# Substitutions in a nanobody designed against a glycosyl transferase family 1 domain

The target was a glycosyl transferase family 1 domain-containing protein from an Acidobacteriota bacterium.

Target sequence: MPSSFVSRPQVPRPRGAPFTLLWVGRMQPRKALPLALEVLAETKDLNARLLIAGEGEMRGGWENYAKRLNLGDKVEFLGQIPWNEMCRLYQSADALLFTSLRDSFGTQVLEAMGHSLPILTLDHQGVGTFVPSAAGIKVPVTSPRQTLAGLADGIRRLALFPKERRKMGQAALAYAQTQTWERRAERMSNLYAEVHAHSSSS

Starting nanobody (VHH): QVQLVESGGGLVQPRGSLRLSCAASGFTFKDYTMSWYRQAPGKEREMVSTISYGTGQPNYSDSVKGRFTISRDNAKNTVYLHMNSLKPEDTAVYYCNASNLDINPWGQGTQVTVSS

Predicted complex (target, then binder):
């Protein structure tokens, strides 16, 4: 976050607006977008949608899976999103859904927290360890069926309790702010390296 | 044929009690999360309570917590909503929903009217 972090004002949702989940990541098998699609399929009773930002080798197969789950217009594959549009996307969402099966670092998780988004995540990986319990819902990984049920219950809880959801978002922002100096330096260093890698050759 | 049939609605006085039932058929009931929703005139349908197929732990909206109890009987393929301390604000059509990966059927609804 260049100038800092975004406190979300209390803005009433437009009547009929869906509860908006955001998934951000490269489309590699480890990131497990199908789990997010399955959560949405298990919660069709909710007026909810899933926005999917990212690209990768699995996109075609995962789009086909969304069709087999009959998700229709509840899912939107946005492709790769420029940074300035990502900020707007974080601001338009109600929660980040993080389904990676194995990650020691999740830049998108910290960025989402910097935009006051509560985090719904699995509780068996490095990123899940760093998300404070006050800033989201961490679902134990047990059997596939029970894990999916836990994620679905998490989405329902976030939808049922808007005050709790906003409180989680506030806690997420507070945590992200404690990471500002070290995380800013690390982020700028990584961004610089990415720019050099992309501009040097292809 | 997938079917959910609600019953037990009616007219009740404030602070009264009512038990709603939802009988299910045509699917493997124990594998579905069961939910009650309600819709008052002029308002959006809102979730009231859920009971997960996983742990069987219930969840309640803030407006009904402490007053309503959801339970399920997997042997009878039935979910219940026991409503206590009813208020005029609870007046609505109550809908039963079943949710899993494959299908999300709804019942036709049952009217609950709390006189004021």
């Amino acid at each position: 976050m260049p100038s800092s972090f975004v406190s979300r004002p209390q803005v009433p949702r437009p009547r009929g607006a869906p509860f908006t989940l955001l998934w951000v990541g490269r489309m590699q098998p480890r990131k497990a977008l199908p789990l997010a699609l399955e959560v949405l399929a298990e919660t069709k009773d909710l007026n909810a949608r899933l926005l999917i930002a990212g690209e990768g080798e699995m996109r075609g197969g995962w789009e086909n899976y969304a069709k087999r789950l009959n998700l229709g217009d509840k899912v939107e594959f946005l492709g790769q999103i420029p940074w300035n549009e990502m900020c707007r996307l974080y601001q338009s969402a109600d929660a980040l859904l993080f389904t990676s099966l194995r990650d020691s670092f999740g830049t998108q998780v910290l960025e989402a927290m910097g935009h006051s988004l509560p985090i719904l995540t699995l509780d068996h990986q490095g990123v899940g360890t760093f998300v404070p319990s006050a800033a989201g819902i961490k679902v134990p990984v047990t059997s596939p069926r029970q894990t999916l049920a836990g994620l679905a219950d998490g989405i329902r809880r976030l939808a049922l309790f808007p005050k709790e959801r906003r409180k989680m978002g506030q806690a997420a922002l507070a945590y992200a702010q404690t990471q500002t100096w070290e995380r800013r330096a690390e982020r700028m260093s990584n961004l610089y390296a990415e720019v050099h890698a992309h501009s040097s050759s292809s | 044929q997938v079917q959910l049939v609600e019953s037990g609605g009616g007219l009740v006085q404030p602070r009264g009690s009512l038990r709603l039932s939802c009988a299910a058929s045509g699917f493997t009931f124990k594998d579905y999360t069961m939910s009650w929703y309600r819709q008052a005139p002029g308002k959006e349908r809102e979730m009231v309570s859920t009971i997960s197929y996983g742990t069987g732990q219930p969840n309640y909206s803030d407006s009904v917590k402490g007053r309503f109890t959801i339970s399920r009987d997997n042997a009878k393929n039935t979910v219940y909503l026991h409503m206590n301390s009813l208020k005029p604000e609870d007046t609505a059509v109550y809908y039963c929903n079943a949710s899993n990966l494959d299908i999300n059927p709804w019942g036709q609804g049952t009217q609950v009217t709390v006189s004021s």

Residues are numbered sequentially along each chain, not by an antibody scheme. All structures and binding changes came from computed predictions of each variant's interface, and none was measured.

The site combined two helical stretches of the target with nearby loops. One side was acidic, with Glu38, Glu42 and the loop residue Asp45. The other mixed the charged Arg145, Asp153 and Arg156 with the nonpolar Leu148, Ala149 and Leu160. The starting nanobody met the second side mainly through CDR1 and CDR2, and the first mainly through CDR3, helped by framework residues.

## 1. Ser52→Ile and Leu101→Arg

Together, Ser52→Ile and Leu101→Arg pushed predicted binding far below that of the starting design. The binder's Ser52, in CDR2, had hydrogen-bonded to target Asp153, while Leu101, in CDR3, had packed against target Glu38, Glu42 and Leu148.

The variant had no reliable pose from which to read new contacts. Isoleucine has no hydroxyl to offer a carboxylate, which was a plausible cost, but the two effects could not be separated. Neither substitution was kept.

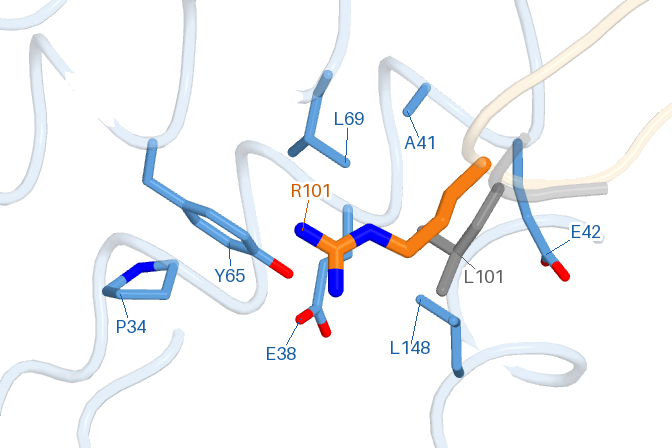
Leu101→Arg laid onto the earlier pose near target Glu38, Glu42 and Leu148, with the old side chain gray, the new one orange and target residues blue. In every panel, a dashed line is a polar contact in that particular model; the text follows the consensus of the predictions, so the two can differ.

## 2. Tyr32→Ser and Gln57→Ile

The next pair was Tyr32→Ser in CDR1 and Gln57→Ile in CDR2. Relative to the starting design, predicted affinity was greatly lowered.

Neither original residue had touched the target consistently, and the variant could not be placed with confidence, so contacts did not explain the loss. One or both residues may have supported the shape of the binding loops. The pair was dropped.

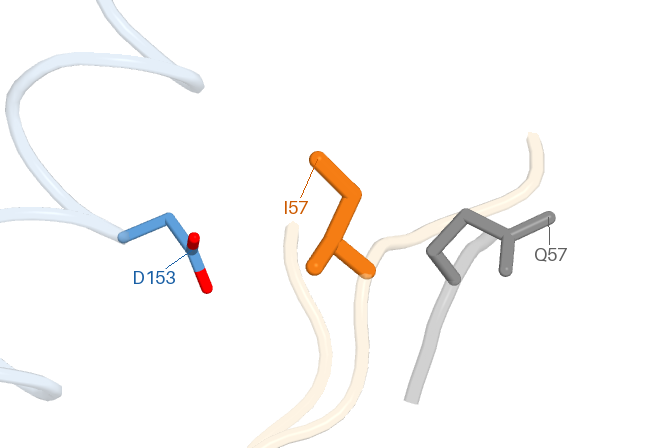
Gln57→Ile shown with target Asp153.

## 3. Asn97→Ser

With Asn97→Ser, the modelled complex seemed much more loosely bound. Asn97, at the base of the binder's CDR3, had packed against target Asp45, as had the framework residues Tyr37 and Trp106.

The serine variant's placement was uncertain. Serine is polar but shorter than asparagine, and may have left a gap in the cluster around that aspartate. Asn97 stayed.

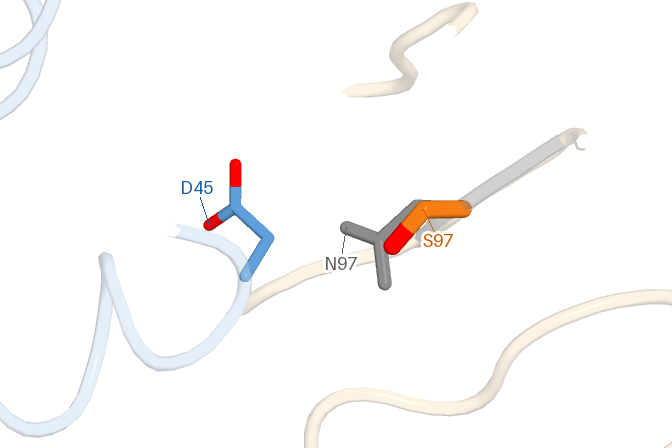
Asn97→Ser laid onto the earlier pose beside target Asp45.

## 4. Gln57→Asn

When the binder took on Gln57→Asn, the predicted result was a large loss of binding. The substitution kept the amide and removed just one methylene from a CDR2 residue with no regular target contact.

No dependable pose emerged, and the contacts offered no explanation. The result did show that this position could be sensitive without any change at binder Tyr32. Gln57 was retained.

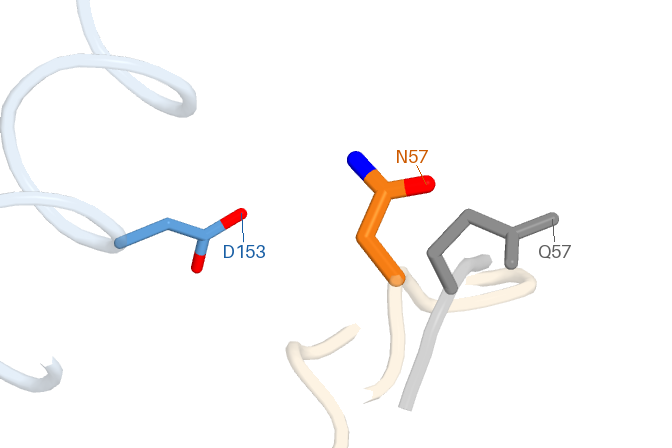
Gln57→Asn shown with target Asp153.

## 5. Asp31→Glu

The Asp31→Glu variant was predicted to bind about as strongly as the starting design. In CDR1, Asp31 had packed against target Arg145 and formed a salt bridge with it, whereas the longer glutamate only grazed that arginine.

The exact geometry of this pairing therefore seemed to matter little, at least with the negative charge preserved. Having brought no gain, the substitution was not carried forward.

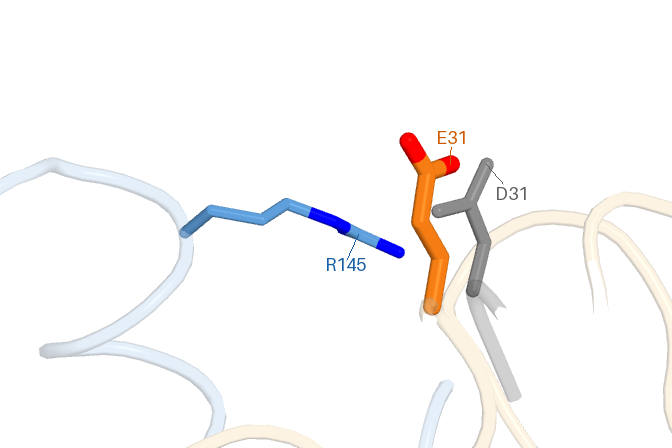
Asp31→Glu beside target Arg145.

## 6. Leu101→Phe

On its own, Leu101→Phe drove predicted binding sharply downward. The binder's leucine had fitted against target Glu38, Glu42 and Leu148, and the phenylalanine variant found no convincing arrangement on the target.

A broad, rigid ring may have been harder to accommodate there than an aliphatic chain, and it offered no complementary charge to the glutamates. The substitution was discarded.

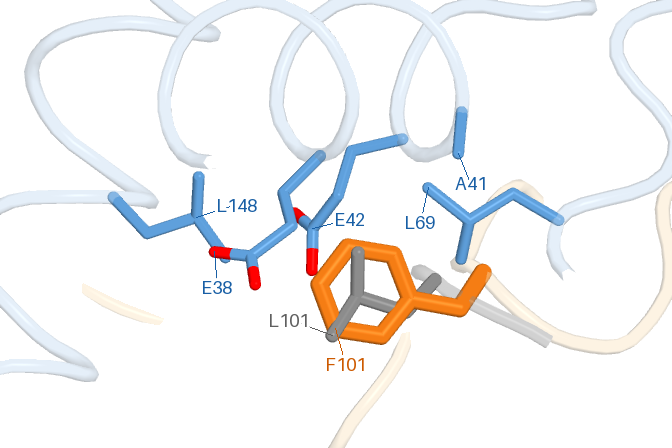
Leu101→Phe among target Glu38, Ala41, Glu42, Leu69 and Leu148.

## 7. Leu101→Ile and Asn104→Asp

This design combined Leu101→Ile with Asn104→Asp, both in CDR3. Its predicted affinity was far lower than that of the best design so far, still the starting one.

The binder's Asn104 had rested against target Lys44, and Leu101 against Glu38, Glu42 and Leu148, but the new contacts were unresolved. Aspartate might complement the lysine, yet it would also add negative charge near target Asp45. Isoleucine branches closer to the backbone than leucine and may have fitted differently. Either could have been responsible, and both were dropped.

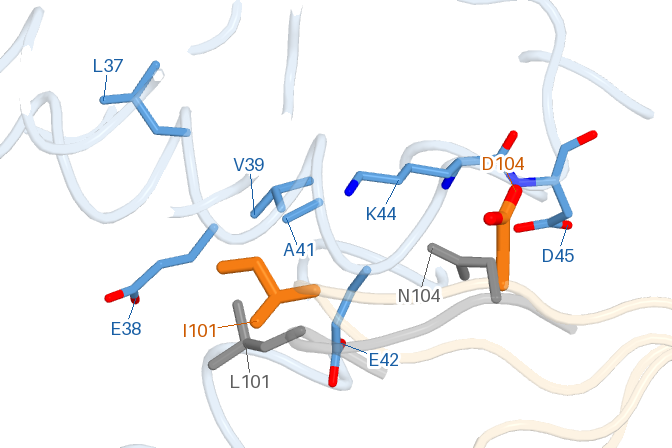
Leu101→Ile and Asn104→Asp laid onto the earlier pose near target Glu38, Glu42, Lys44 and Asp45.

## 8. Gly56→Asn

With Gly56→Asn, the modelled complex seemed about as tightly bound as before. Neither residue at this CDR2 position made a lasting contact with the target.

Asparagine can adopt some of the backbone conformations that glycine favors, which may be why the loop tolerated it. The starting design remained the best so far.

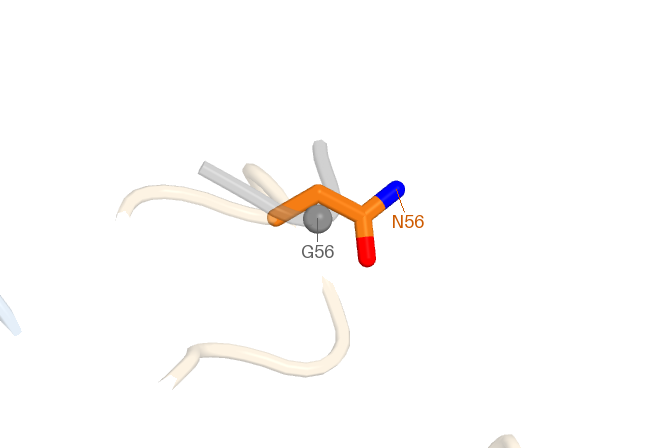
Gly56→Asn, with no target residue close enough to be drawn.

## 9. Tyr53→Ser and Asn100→Ser

Introducing Tyr53→Ser and Asn100→Ser resulted in a large predicted loss of binding. The binder's Tyr53, in CDR2, had bridged both sides of the site. It packed against target Glu42, Arg145 and Ala149, and hydrogen-bonded to Glu42 and the backbone of Arg145. Asn100, in CDR3, had only brushed target Ala41 and Glu42.

The variant's pose was unreliable. Serine was probably too short to span the gap that tyrosine had filled, though the change at 100 may also have contributed. Neither was kept.

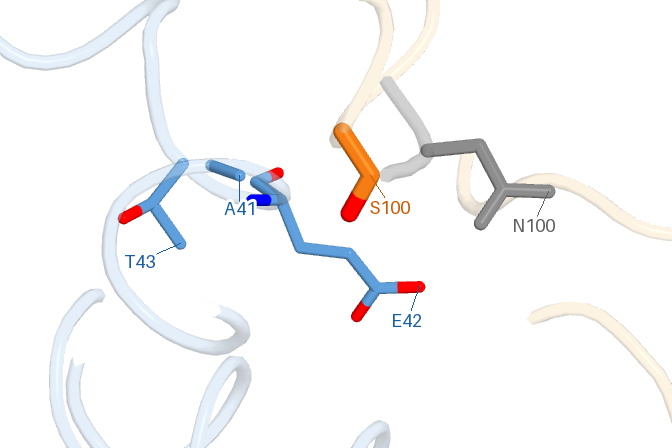
Asn100→Ser laid onto the earlier pose near target Ala41, Glu42 and Thr43.

## 10. Asn97→Ala and Leu101→Arg

The variant carrying Asn97→Ala and Leu101→Arg was predicted to bind far less strongly than the best design so far. It altered two CDR3 contacts, with target Asp45 and with the patch around target Glu38, and gave no trustworthy pose.

Shortening binder Asn97 to serine had already been costly alone, so alanine could plausibly have accounted for the loss. The arginine's own effect remained unknown, and the pair was set aside.

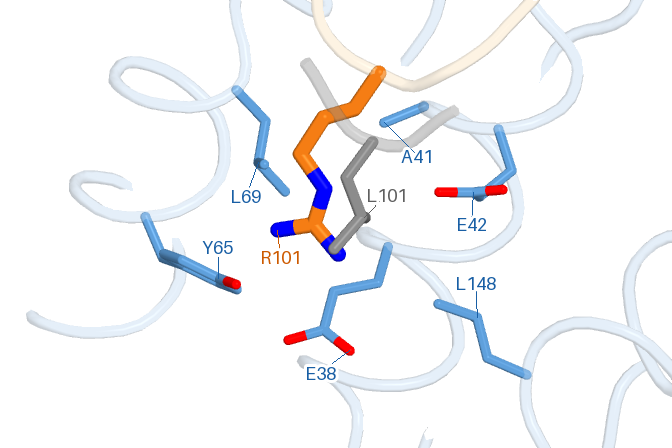
Leu101→Arg among target Glu38, Glu42, Tyr65, Leu69 and Leu148.

## 11. Asn97→His

Asn97→His sent predicted binding steeply downward. A larger polar ring replaced the binder amide that had packed against target Asp45, and the position of the nanobody became uncertain.

Smaller and larger replacements had now both fared poorly, suggesting that the space beside this aspartate closely matched asparagine. Asn97 was again retained.

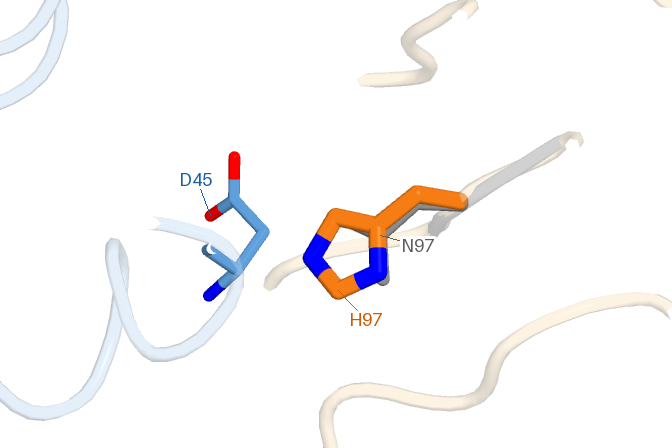
Asn97→His laid onto the earlier pose beside target Asp45.

## 12. Thr33→Arg and Tyr53→Trp

Here Thr33→Arg in CDR1 was paired with Tyr53→Trp in CDR2. Compared with the best design so far, predicted affinity fell a long way.

The binder's Thr33 had packed against target Arg156, and Tyr53 had linked target Glu42 to Arg145 and Ala149. No new contacts could be assigned. Arginine at 33 may have brought bulk and like charge too close to Arg156, while tryptophan lacked the tyrosine hydroxyl and needed a wider space. The two effects were not separated, and both substitutions were dropped.

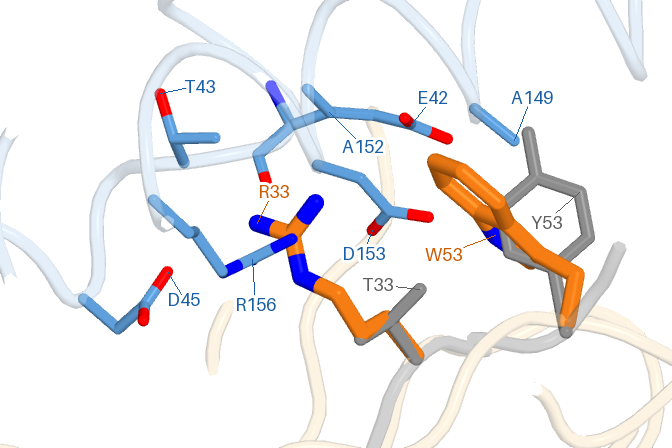
Tyr53→Trp and Thr33→Arg laid onto the earlier pose near target Glu42, Asp45, Ala149, Asp153 and Arg156.

## 13. Tyr53→Arg

With Tyr53→Arg, the modelled complex seemed more tightly bound. Like the tyrosine, the binder's new arginine packed against target Glu42 and Ala149, but it formed a salt bridge with Glu42 where there had been a neutral hydrogen bond.

There were costs. The arginine sat near the like charge of target Arg145, and neither it nor binder Asp31 now packed against that residue. The salt bridge apparently outweighed these, with the long side chain supplying both reach and positive charge. Arg53 was carried forward, and this became the best design so far.

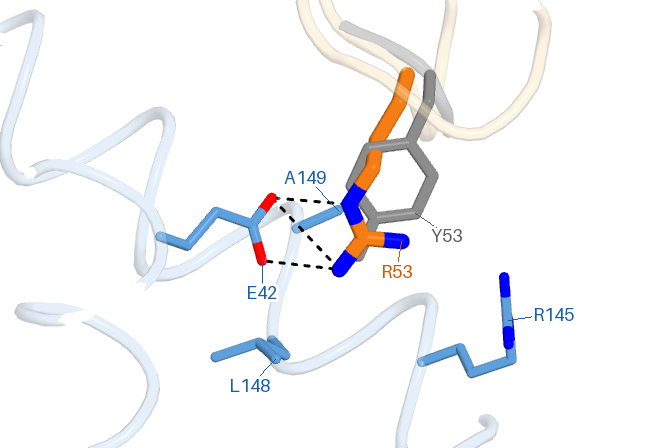
Tyr53→Arg among target Glu42, Arg145, Leu148 and Ala149.

## 14. Leu101→Arg and Asn104→His

When the Arg53 design took on Leu101→Arg and Asn104→His, the prediction was a large loss of binding. In that design, the binder's Leu101 had packed against target Glu38, and Asn104 against target Lys44.

The variant did not settle into a credible pose. Arginine at 101 had again appeared alongside another change at the interface, so the loss could not be assigned to it. Neither substitution was kept.

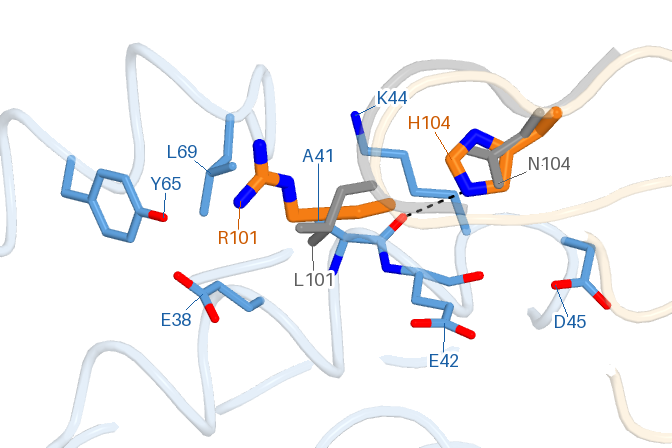
Leu101→Arg and Asn104→His near target Glu38, Glu42, Lys44, Asp45 and Leu69.

## 15. Thr33→Ser

The Thr33→Ser variant was predicted to bind much less strongly than the best design so far. The binder's threonine had packed against target Arg156, and the serine variant could not be positioned reliably.

Only a methyl group had been removed. That suggested threonine's branched shape mattered, either for packing or for holding CDR1 in place, and that a hydroxyl alone was insufficient. Thr33 stayed.

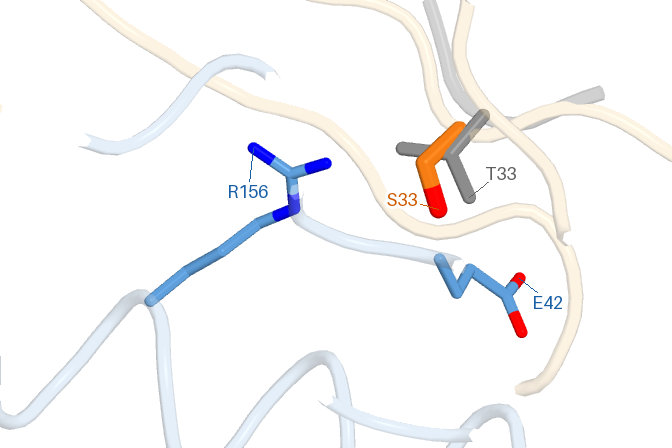
Thr33→Ser near target Glu42 and Arg156.

## 16. Asn104→His

By itself, Asn104→His pushed predicted binding far downward. The binder's asparagine had lain against target Lys44, while the histidine variant's contacts were left undetermined.

The ring may have fitted poorly beside the lysine or disturbed CDR3. This substitution was sufficient to account for the loss in design 14, which therefore said little about arginine at 101. Asn104 was retained.

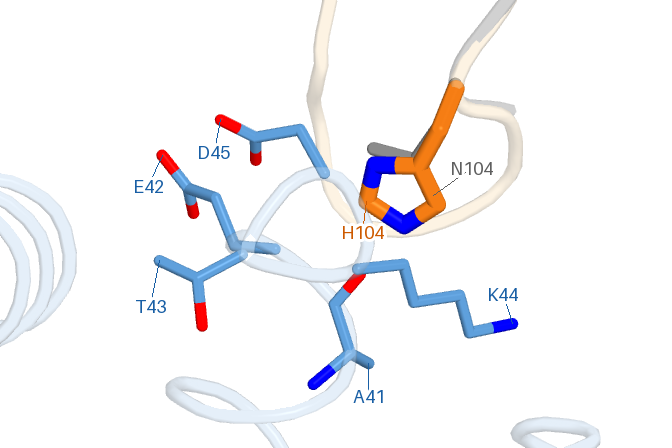
Asn104→His laid onto the earlier pose near target Glu42, Lys44 and Asp45.

## 17. Asn59→Ile and Leu101→Arg

This design joined Asn59→Ile in CDR2 to Leu101→Arg in CDR3. Relative to the best design so far, predicted affinity was raised.

The binder's Asn59 had made only glancing contact with target Leu160, whereas isoleucine packed against target Phe161, matching one nonpolar surface with another. Arginine at 101 preserved leucine's packing against target Glu38, added a salt bridge to it and reached target Leu69. Elsewhere, binder Glu44 lost a hydrogen bond to the backbone of target Gly16.

Both new side chains suited their surroundings, but neither was tested alone, so the gain belonged to the pair. The earlier losses with Arg101 may have come from its partner substitutions, although designs 1 and 10 also lacked Arg53. Both changes were carried forward into a new best design so far.

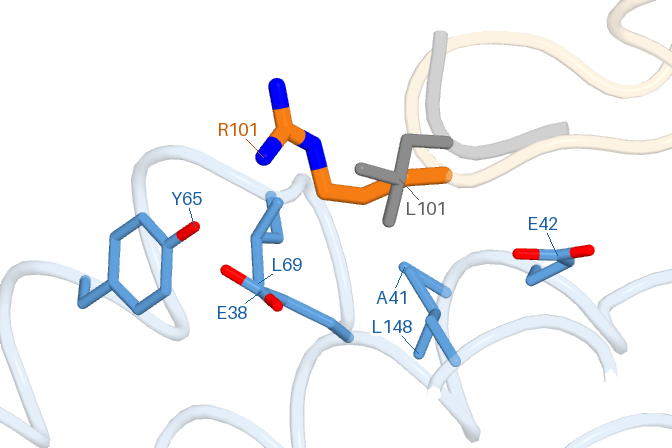
Leu101→Arg among target Glu38, Ala41, Glu42, Tyr65, Leu69 and Leu148.

## 18. Thr33→Ile and Asn100→Asp

With Thr33→Ile and Asn100→Asp, the modelled complex seemed far more loosely bound. Both binder residues had been making light contacts, Thr33 with target Glu42 and Arg156, and Asn100 with target Ala41 and Glu42.

The resulting pose was too uncertain to interpret. Aspartate may have been repelled by Glu42, while isoleucine kept threonine's branching but added bulk and removed its hydroxyl. Either could have contributed, and neither was kept.

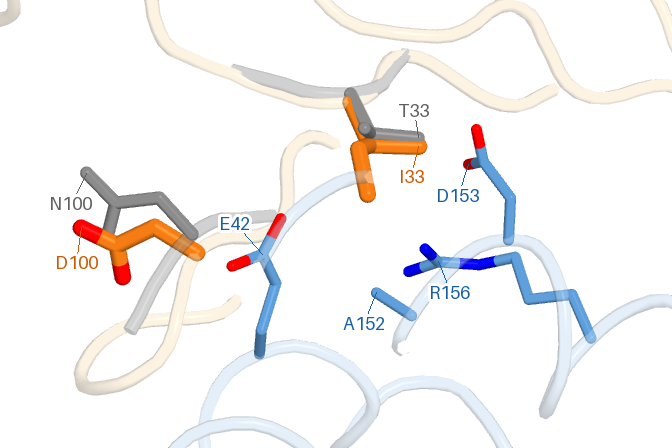
Thr33→Ile and Asn100→Asp laid onto the earlier pose near target Glu42, Ala152, Asp153 and Arg156.

## The final design and what the target favored

Design 17 was the best overall, carrying Tyr53→Arg, Asn59→Ile and Leu101→Arg. Its predicted binding was far better than that of the starting nanobody, though the modelled interface was only moderately confident.

Final sequence: QVQLVESGGGLVQPRGSLRLSCAASGFTFKDYTMSWYRQAPGKEREMVSTISRGTGQPIYSDSVKGRFTISRDNAKNTVYLHMNSLKPEDTAVYYCNASNRDINPWGQGTQVTVSS

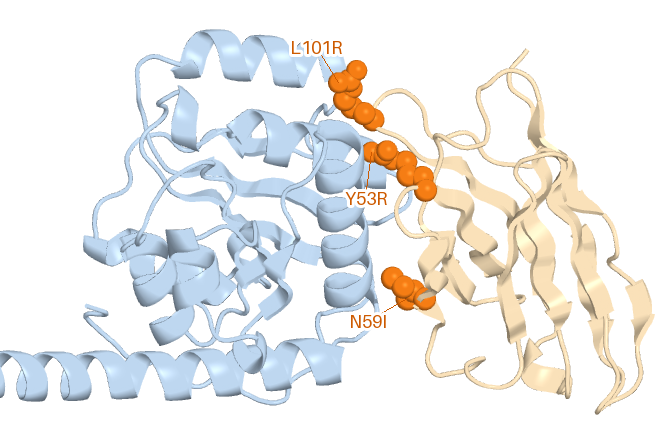
The whole final complex, with the target pale blue, the binder pale orange and the side chains that differ from the start as orange spheres.

The predictions favored long, positively charged binder side chains facing the target's acidic helix, with Arg53 pairing with Glu42 and Arg101 with Glu38. They also favored nonpolar Ile59 against target Phe161, near where binder Met47 packed on Leu160. Only Arg53 showed its benefit in isolation.

Around these, the modelled interface kept binder Tyr37, Asn97, Ser99 and Trp106 gathered on target Asp45, with Tyr37 and Ser99 supplying hydrogen bonds. Binder Ser52 hydrogen-bonded to target Asp153, Thr50 packed on Arg156, and Asn104 on Lys44. Either acidic residue was tolerated at binder position 31, opposite target Arg145.

The predictions argued against resizing binder Asn97, trimming Thr33 or Gln57, and placing phenylalanine at 101 or histidine at 104. Less certainly, since these changes came in pairs, they discouraged removing the hydroxyl at 52, putting serine or tryptophan at 53, and adding negative charge at 100 or 104, near the target's acidic side.